Engineer: The target is bacterial holo-[acyl-carrier-protein] synthase: MIIGLGIDIVEIARLRATLQRSGQRFLDYVFTPAEQSAAPESERQRYAYFAARWAAKEALSKALGCGIGAKCAFKEIEVQNNELGKPDLALSGQAAATAAELGIKRLHLSLSHERDYACAVTIAEN

The starting nanobody, numbered sequentially, is: EVQLVESGGGLVQAGGSLRLSCVASGIMSDDYAVAWYRQPPGNERDWVATIYGELASYADSVKGRFTVSRDNAKNTLYLQMNSLEPEDTATYYCWDNYRKIWGQGTLVTVSS

Here is the predicted structure of the unmutated complex.
């Protein structure tokens, strides 16, 4: 049974502005070391890459019904690629506890981006 | 030690607007997320909006009507609430995600 659904769309330019202003501090606050090391070399592709992962974390927090905040922090959500190269979600810390309290057993993620925007959809199932 | 104090709540008619403020007694910066929550009477505390730098996110029920912003020079987080509905009646709280602290809340009552 689907018990949560979240969607987020982010303007890549806004993520770029935040990254340019805060630099490594932004990356370290939002993204895991694994997510950072997997990022593309091209600056254009890096902004889209991080924007999509930002959208994924926001979409996940909305699927949990709590947003990024007291029950779900950015780094407690990790976007990974599975064995087929498909993006997938791993939760830790309070975000994992929140998912468990809701009876969530499976998470689904889809990412997309184009020139100006990135988006993500997350579905939570029991 | 560090405290958050919300203000700007009150009684307003449906369709009206209010601007809430949350003043921190410590330094506020773009390096961590801050958020607004609300607790309707007899219900749990619900997420409203989160902001990090220029990146803001909103609960679906308020998107398009509410805008979160902050002024770091004043150590203040704002919530501009437009097109208010009776369902927006709640005590509104701010949350500092770095210090893990809540404010005391400000009551918003929207009459029909």
């Amino acid at each position: 049974m689907i018990i949560g659904l979240g969607i987020d769309i982010v303007e890549i330019a806004r993520l770029r502005a935040t990254l340019q202003r805060s630099g490594q501090r932004f990356l370290d606050y939002v993204f895991t070391p694994a997510e950072q090391s997997a990022a593309p070399e091209s600056e254009r592709q890096r902004y889209a890459y991080f924007a999509a992962r930002w959208a994924a974390k926001e979409a996940l927090s909305k699927a949990l019904g709590c947003g990024i905040g007291a029950k779900c922090a950015f780094k407690e959500i990790e976007v990974q690629n599975n064995e087929l190269g498909k993006p997938d979600l791993a939760l830790s810390g309070q975000a994992a506890a929140t998912a468990a309290e809701l009876g969530i057993k499976r998470l689904h993620l889809s990412l997309s981006h184009e020139r100006d925007y990135a988006c993500a959809v997350t579905i939570a199932e029991n | 030690e560090v405290q958050l104090v919300e203000s700007g709540g009150g009684l307003v008619q449906a369709g009206g607007s209010l601007r809430l403020s949350c003043v921190a007694s410590g330094i506020m910066s773009d390096d961590y997320a801050v958020a607004w929550y609300r607790q309707p009477p007899g219900n749990e505390r619900d997420w409203v909006a989160t902001i990090y730098g220029e990146l803001a996110s909103y609960a679906d029920s308020v998107k398009g009507r509410f805008t979160v912003s902050r002024d770091n020079a004043k150590n203040t987080l704002y919530l501009q609430m437009n097109s208010l509905e009776p369902e927006d009646t709640a005590t509104y709280y701010c949350w500092d995600n770095y210090r893990k602290i809540w404010g005391q809340g400000t009551l918003v009552t929207v009459s029909s």

Analyst: Every structure and binding outcome here is a model's prediction, not a measurement.

Engineer: What does D31G/V34Q/E54D do? Binder Asp31 and Glu54 form salt bridges with target Arg25 and Arg21, while Val34 has no stable contact.

Analyst: It ranks far lower than the starting design, which remains our template. No reliable binding arrangement emerges, so the cause is unclear.

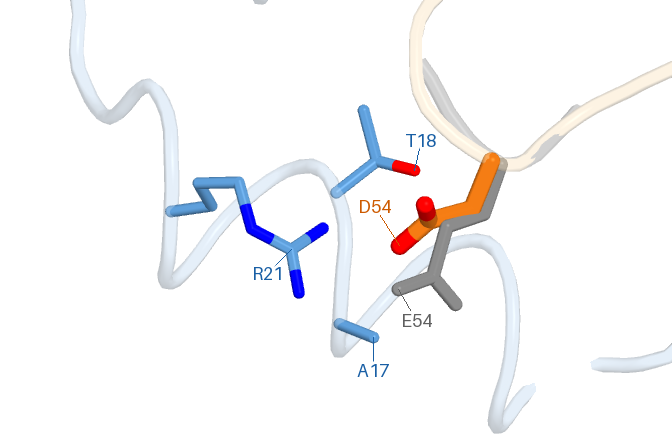
E54D near target Thr18 and Arg21, overlaid on the template's pose, with the old side chain gray, the new one orange and target residues blue. In every panel, a dashed line is a polar contact in that particular model; the text goes by what most predictions agree on, which may be fewer bonds.

Engineer: And D30G/Y52D/S57G? Binder Asp30 grazes target Arg21, Tyr52 rests against Thr18, Phe26 and Tyr29, and Ser57 hydrogen-bonds to Glu58.

Analyst: Predicted affinity falls sharply, and the model cannot place the binder with confidence. Burying a charge among aromatic rings may contribute.

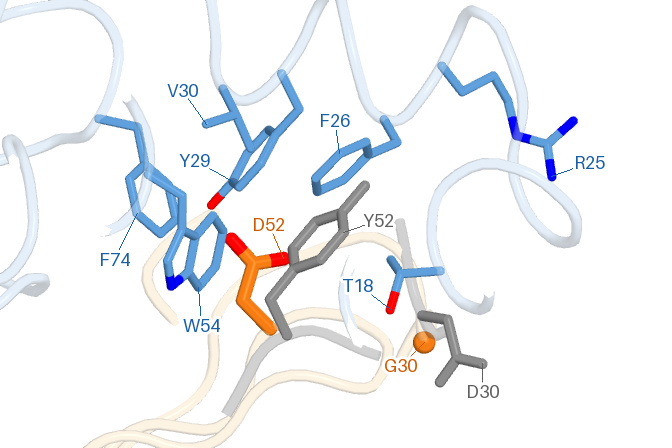
Y52D and D30G overlaid on the template's pose, near target Phe26, Tyr29 and Trp54.

Engineer: Next is Y32M/Y52V/L55I/N97T. Binder Tyr32 and Asn97, like Tyr52, touch target Tyr29, while Leu55 lies against Arg14, Leu15, Thr18, Phe26 and Trp54.

Analyst: The modelled interaction gets much weaker. Val52 reaches target Trp54 and Phe74, but Met32 and Thr97 only brush Tyr29, and Ile55 keeps just Leu15 and Trp54. The thinner packing may explain it.

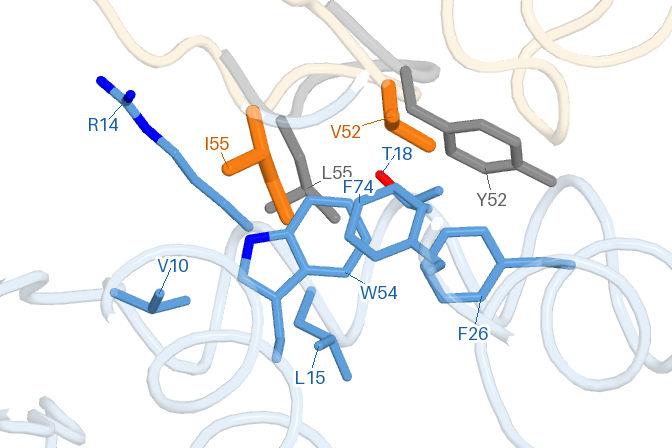
L55I and Y52V beside target Leu15, Phe26, Trp54 and Phe74.

Engineer: What about Y32H/T50A/Y52F/N97D? Besides the Tyr29 contacts, this involves binder Thr50, which touches target Ile68 and hydrogen-bonds to its backbone.

Analyst: Computed binding goes down a long way. His32, Phe52 and Asp97 all retain Tyr29, but Ala50 loses Ile68, and binder Tyr37, Trp95 and Trp102 lose contacts at target Gly69 and Ala70. A looser hold on that loop is a plausible cause.

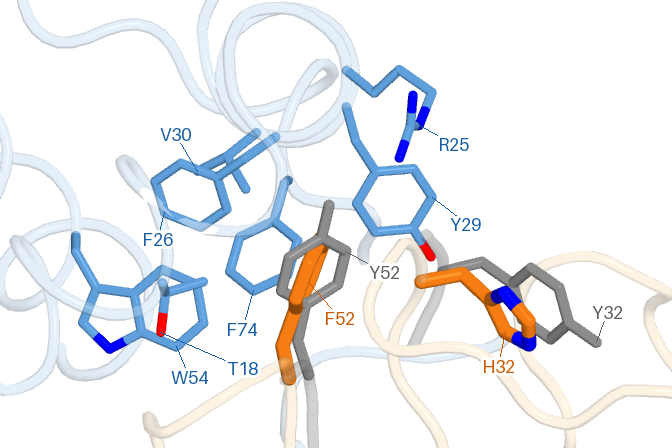
Y52F and Y32H around target Phe26 and Tyr29.

Engineer: How does A33Y/Y52T/L55K fare? Binder Ala33 sits against target Tyr29 with a backbone hydrogen bond, and Tyr52 and Leu55 share Phe26.

Analyst: It ranks far lower, with no dependable pose. Tyrosine might crowd Ala33's site, and lysine brings positive charge near target Arg14, but neither is tested alone.

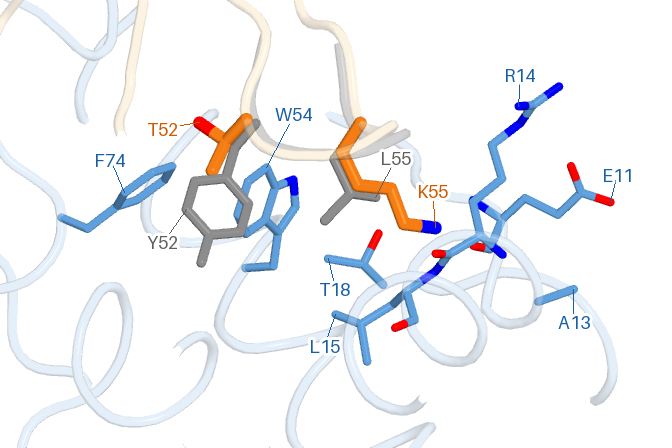
L55K and Y52T overlaid on the template's pose, near target Arg14, Leu15 and Trp54.

Engineer: In G53L/A56T/Y98F/K100R, none of the original residues touches the target consistently. What happens?

Analyst: Predicted affinity falls steeply, and no convincing complex forms. The contacts don't explain this.

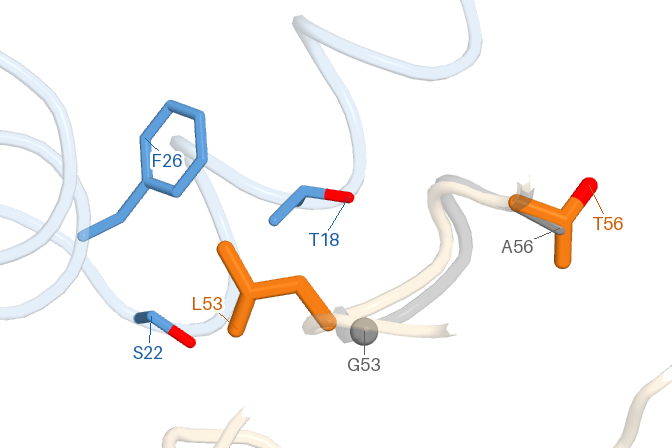
G53L and A56T overlaid on the template's pose, with target Thr18, Ser22 and Phe26.

Engineer: And Y52L alone, replacing the ring that meets target Thr18, Phe26 and Tyr29?

Analyst: It ranks higher and becomes the template. Leu52 gives up Thr18, keeps Phe26 and Tyr29, and adds Trp54 and Phe74. Binder Glu54 also gains contact with target Arg14. Leucine's nonpolar, flexible shape probably fits this aromatic pocket better than tyrosine's flat ring and hydroxyl.

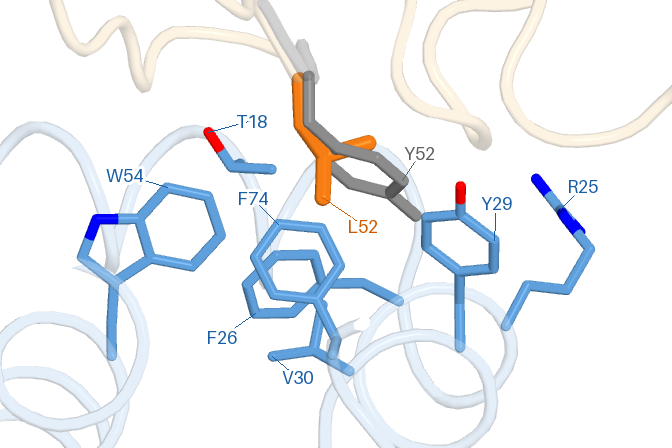
Y52L among target Phe26, Tyr29, Trp54 and Phe74.

Engineer: Then comes Y32R/L52R/N97Y. All three binder residues currently touch target Tyr29, Asn97 through a hydrogen bond.

Analyst: The modelled interaction gets far weaker, and the pose is uncertain. Arginine seems ill suited to Leu52's hydrophobic pocket, though the other mutations may share the blame.

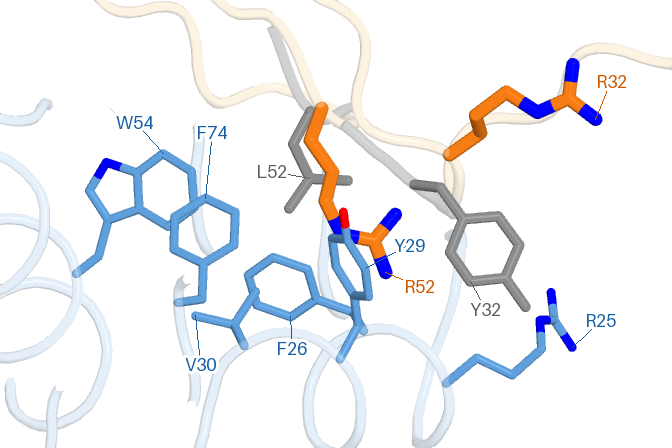
L52R and Y32R overlaid on the template's pose, near target Arg25, Phe26 and Tyr29.

Engineer: What of D31N/G53L/N97D? Binder Asp31 pairs with target Arg25 and hydrogen-bonds to Ser22, Gly53 skims Thr18, and Asn97 bonds to Tyr29.

Analyst: Computed binding goes up, making this the template. Asn31 loses the salt bridge but still contacts Ser22 and Arg25, and Asp97 keeps the Tyr29 bond. Leu53 now covers Thr18 and Phe26, plausibly extending the hydrophobic interface. No mutation earns sole credit, and G53L and N97D both appeared in poorer combinations earlier.

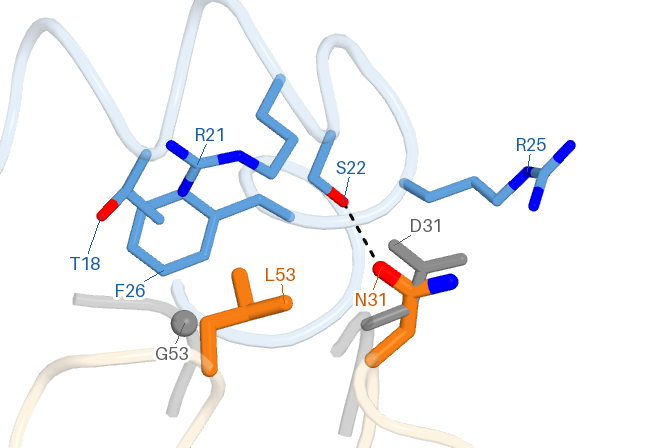
D31N and G53L beside target Thr18, Ser22, Arg25 and Phe26.

Engineer: How about L52I/L53S/D97E, changing the binder's two leucines on target Phe26 and its hydrogen bond to Tyr29?

Analyst: This variant ranks much lower. Ile52 keeps the same neighbours and Glu97 keeps the bond, but Ser53 leaves Phe26 and binder Asn31 loses its bond to target Ser22. Reduced nonpolar coverage may be part of the cost.

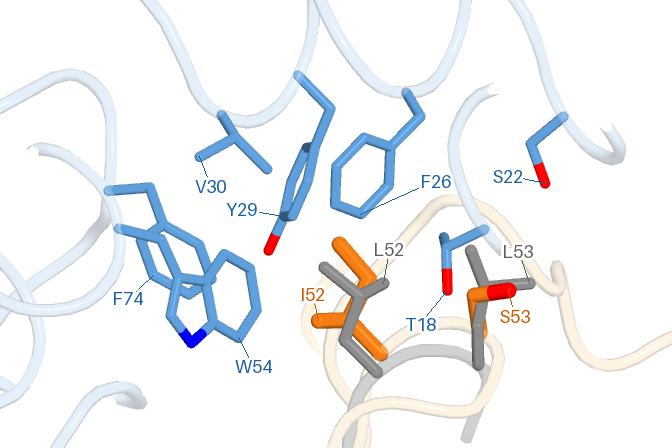
L52I and L53S with target Thr18, Phe26, Trp54 and Phe74.

Engineer: Next, Y32L/T50W/L53T/W95L. These binder residues lie against target Tyr29, Ile68, Thr18 and Phe26, and Gly69 and Ala70, respectively.

Analyst: Predicted affinity falls heavily. Leu32 stays on Tyr29, and Thr53 bonds to Thr18 but leaves Phe26. Trp50 trades Ile68 for Trp54, Glu58 and Phe74, Leu95 loses contact, and binder Tyr37 releases Ala70. Again, the new contacts apparently cannot replace the hold on the target loop.

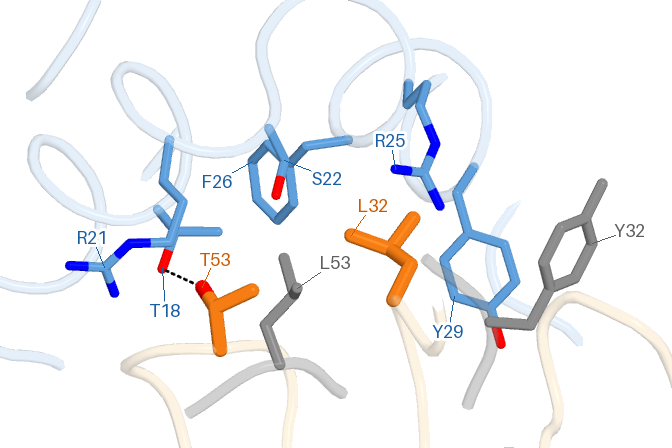
L53T and Y32L near target Thr18, Arg21, Arg25 and Tyr29.

Engineer: And Y32D/L53R/E54D/S57Y? Binder Tyr32 touches target Tyr29, Leu53 covers Thr18 and Phe26, Glu54 bonds to Arg14 and Arg21, and Ser57 to Glu58.

Analyst: Computed binding goes far down, with no trustworthy pose. Arg53 could repel the nearby target arginines, but that is conjecture.

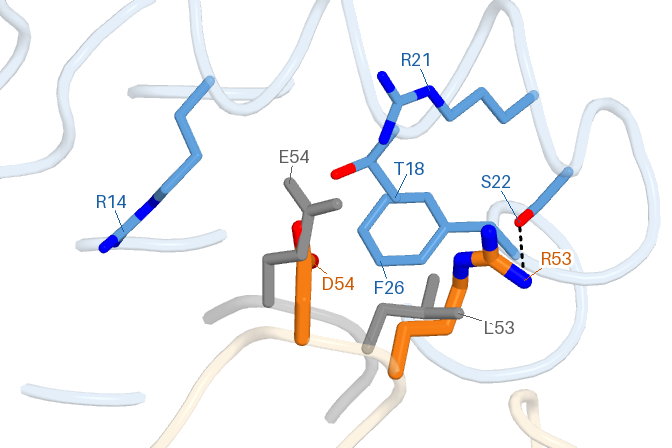
L53R and E54D overlaid on the template's pose, near target Arg14, Arg21 and Phe26.

Engineer: What does S29D/D30E/E54D/R99Y do? Of these, only binder Glu54 has lasting contacts, a backbone hydrogen bond with target Arg14 and a salt bridge with Arg21.

Analyst: The modelled interaction gets stronger, and this becomes the template. Asp29 forms a salt bridge with target Arg25 and Glu30 with Arg21. Asp54 preserves its predecessor's bonds, while Tyr99 stays clear. Matching acids to this positive surface is the likely benefit, although the mutations aren't separated.

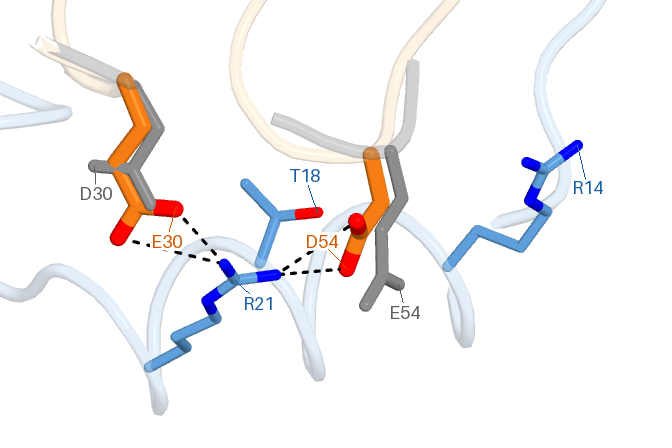
E54D and D30E beside target Arg14, Thr18 and Arg21.

Engineer: And Y58L, where the binder's tyrosine only grazes target Lys62?

Analyst: The ranking is about the same, so the template stays. Leu58 is just as marginal a contact, suggesting this side chain contributes little.

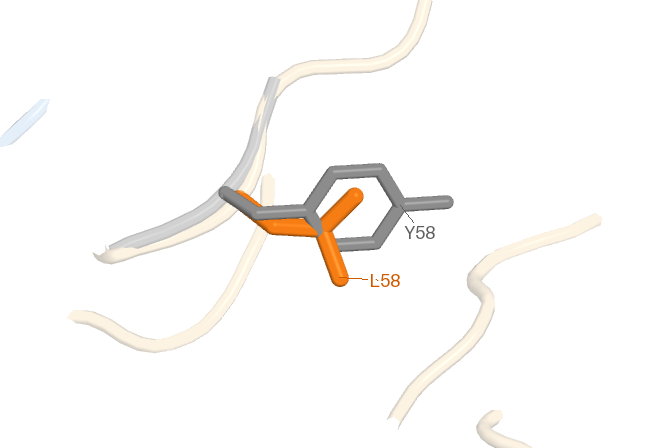
Y58L, with no target residue close enough to be drawn.

Engineer: What about L55V? Binder Leu55 now rests on target Arg14, Thr18, Phe26 and Trp54.

Analyst: Predicted affinity falls sharply. Val55 retains only Arg14, and packing elsewhere loosens too. Valine is also hydrophobic, so the trouble is probably its shorter reach and branching close to the backbone.

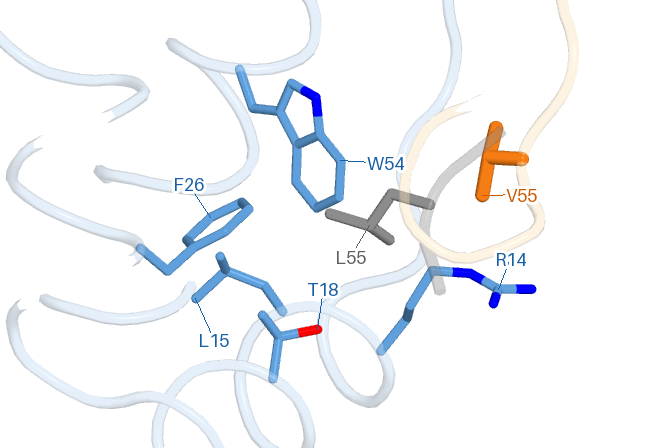
L55V with target Arg14, Thr18, Phe26 and Trp54.

Engineer: How does Y32L do by itself, replacing the binder ring against target Tyr29?

Analyst: It ranks lower. Leu32 still touches Tyr29, so the contacts alone don't explain it. Tyrosine may offer a better-matched surface.

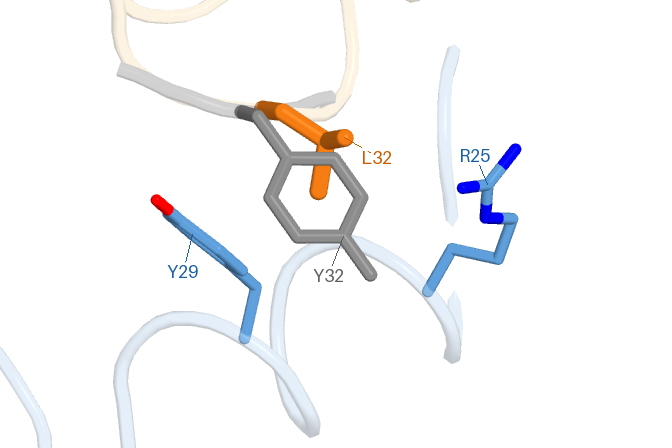
Y32L beside target Arg25 and Tyr29.

Engineer: Next is N31D/Y32F/L52F/D54Y. Binder Asn31 contacts target Ser22 and Arg25, Tyr32 meets Tyr29, Leu52 fills the aromatic pocket, and Asp54 bonds to Arg14 and Arg21.

Analyst: Computed binding goes down greatly. Asp31 gains a salt bridge with Arg21, and both phenylalanines keep their predecessors' partners, but Tyr54 loses its bonds. Binder Ala33, Trp47 and Thr50 also lose packing, so the larger rings may disturb the fit.

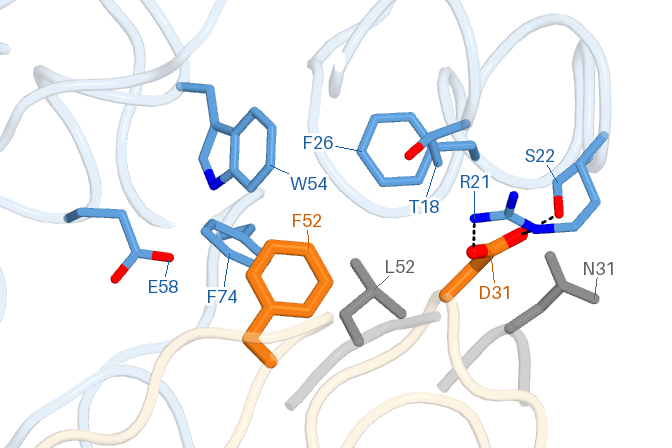
L52F and N31D near target Arg21, Ser22, Phe26 and Trp54.

Engineer: And N31Q/Y32R/L55I? The binder's Asn31 bonds to target Ser22, Tyr32 touches Tyr29, and Leu55 spans Arg14, Thr18, Phe26 and Trp54.

Analyst: The modelled interaction gets much weaker. Gln31 and Arg32 keep those partners, while Ile55 loses Thr18 and Phe26. That echoes valine and suggests leucine's shape matters, though Arg32 may also hurt.

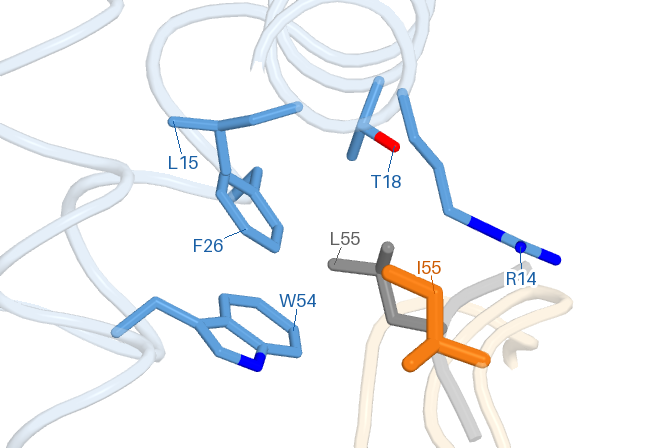
L55I among target Arg14, Thr18, Phe26 and Trp54.

Engineer: What happens with D97V? Binder Asp97 hydrogen-bonds to target Tyr29.

Analyst: It ranks far lower. Val97 cannot make that side-chain bond and only brushes Tyr29 and Gly69, which probably accounts for the drop.

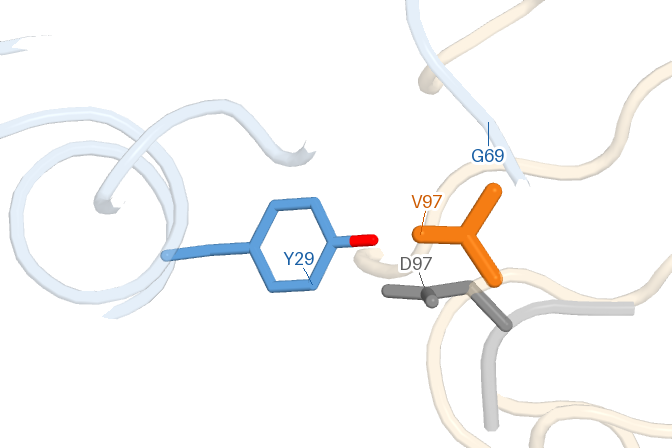
D97V near target Tyr29 and Gly69.

Engineer: Which design is best overall?

Analyst: The one carrying S29D/D30E/D31N/Y52L/G53L/E54D/N97D/R99Y, which ranks far higher than the start and has a confidently predicted interface: EVQLVESGGGLVQAGGSLRLSCVASGIMDENYAVAWYRQPPGNERDWVATILLDLASYADSVKGRFTVSRDNAKNTLYLQMNSLEPEDTATYYCWDDYYKIWGQGTLVTVSS

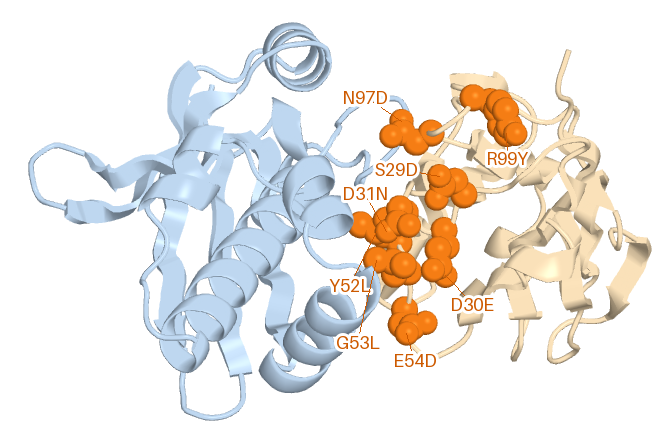
The final complex, with the target pale blue, the binder pale orange and side chains differing from the start as orange spheres.

Engineer: So what does this target want from a binder?

Analyst: The predictions favor leucines at binder positions 52, 53 and 55, covering the patch around target Phe26 and Trp54. Single mutations support 52 and 55, while the evidence for 53 comes from combinations. They also favor acids at 29, 30 and 54, facing target Arg21 and Arg25, though that too rests on combinations.

Target Tyr29 is best served by binder Tyr32, Ala33 and a hydrogen-bonding residue such as Asp97. Binder Tyr37, Trp47, Thr50, Trp95 and Trp102 hold the target loop from Cys66 to Ala70, and variants that loosen it rank far lower. Position 58 tolerates leucine.

The predictions argue against shortening Leu55, replacing Tyr32 or removing the hydrogen bond at 97 and, more tentatively, against putting charged or small polar side chains on the hydrophobic patch.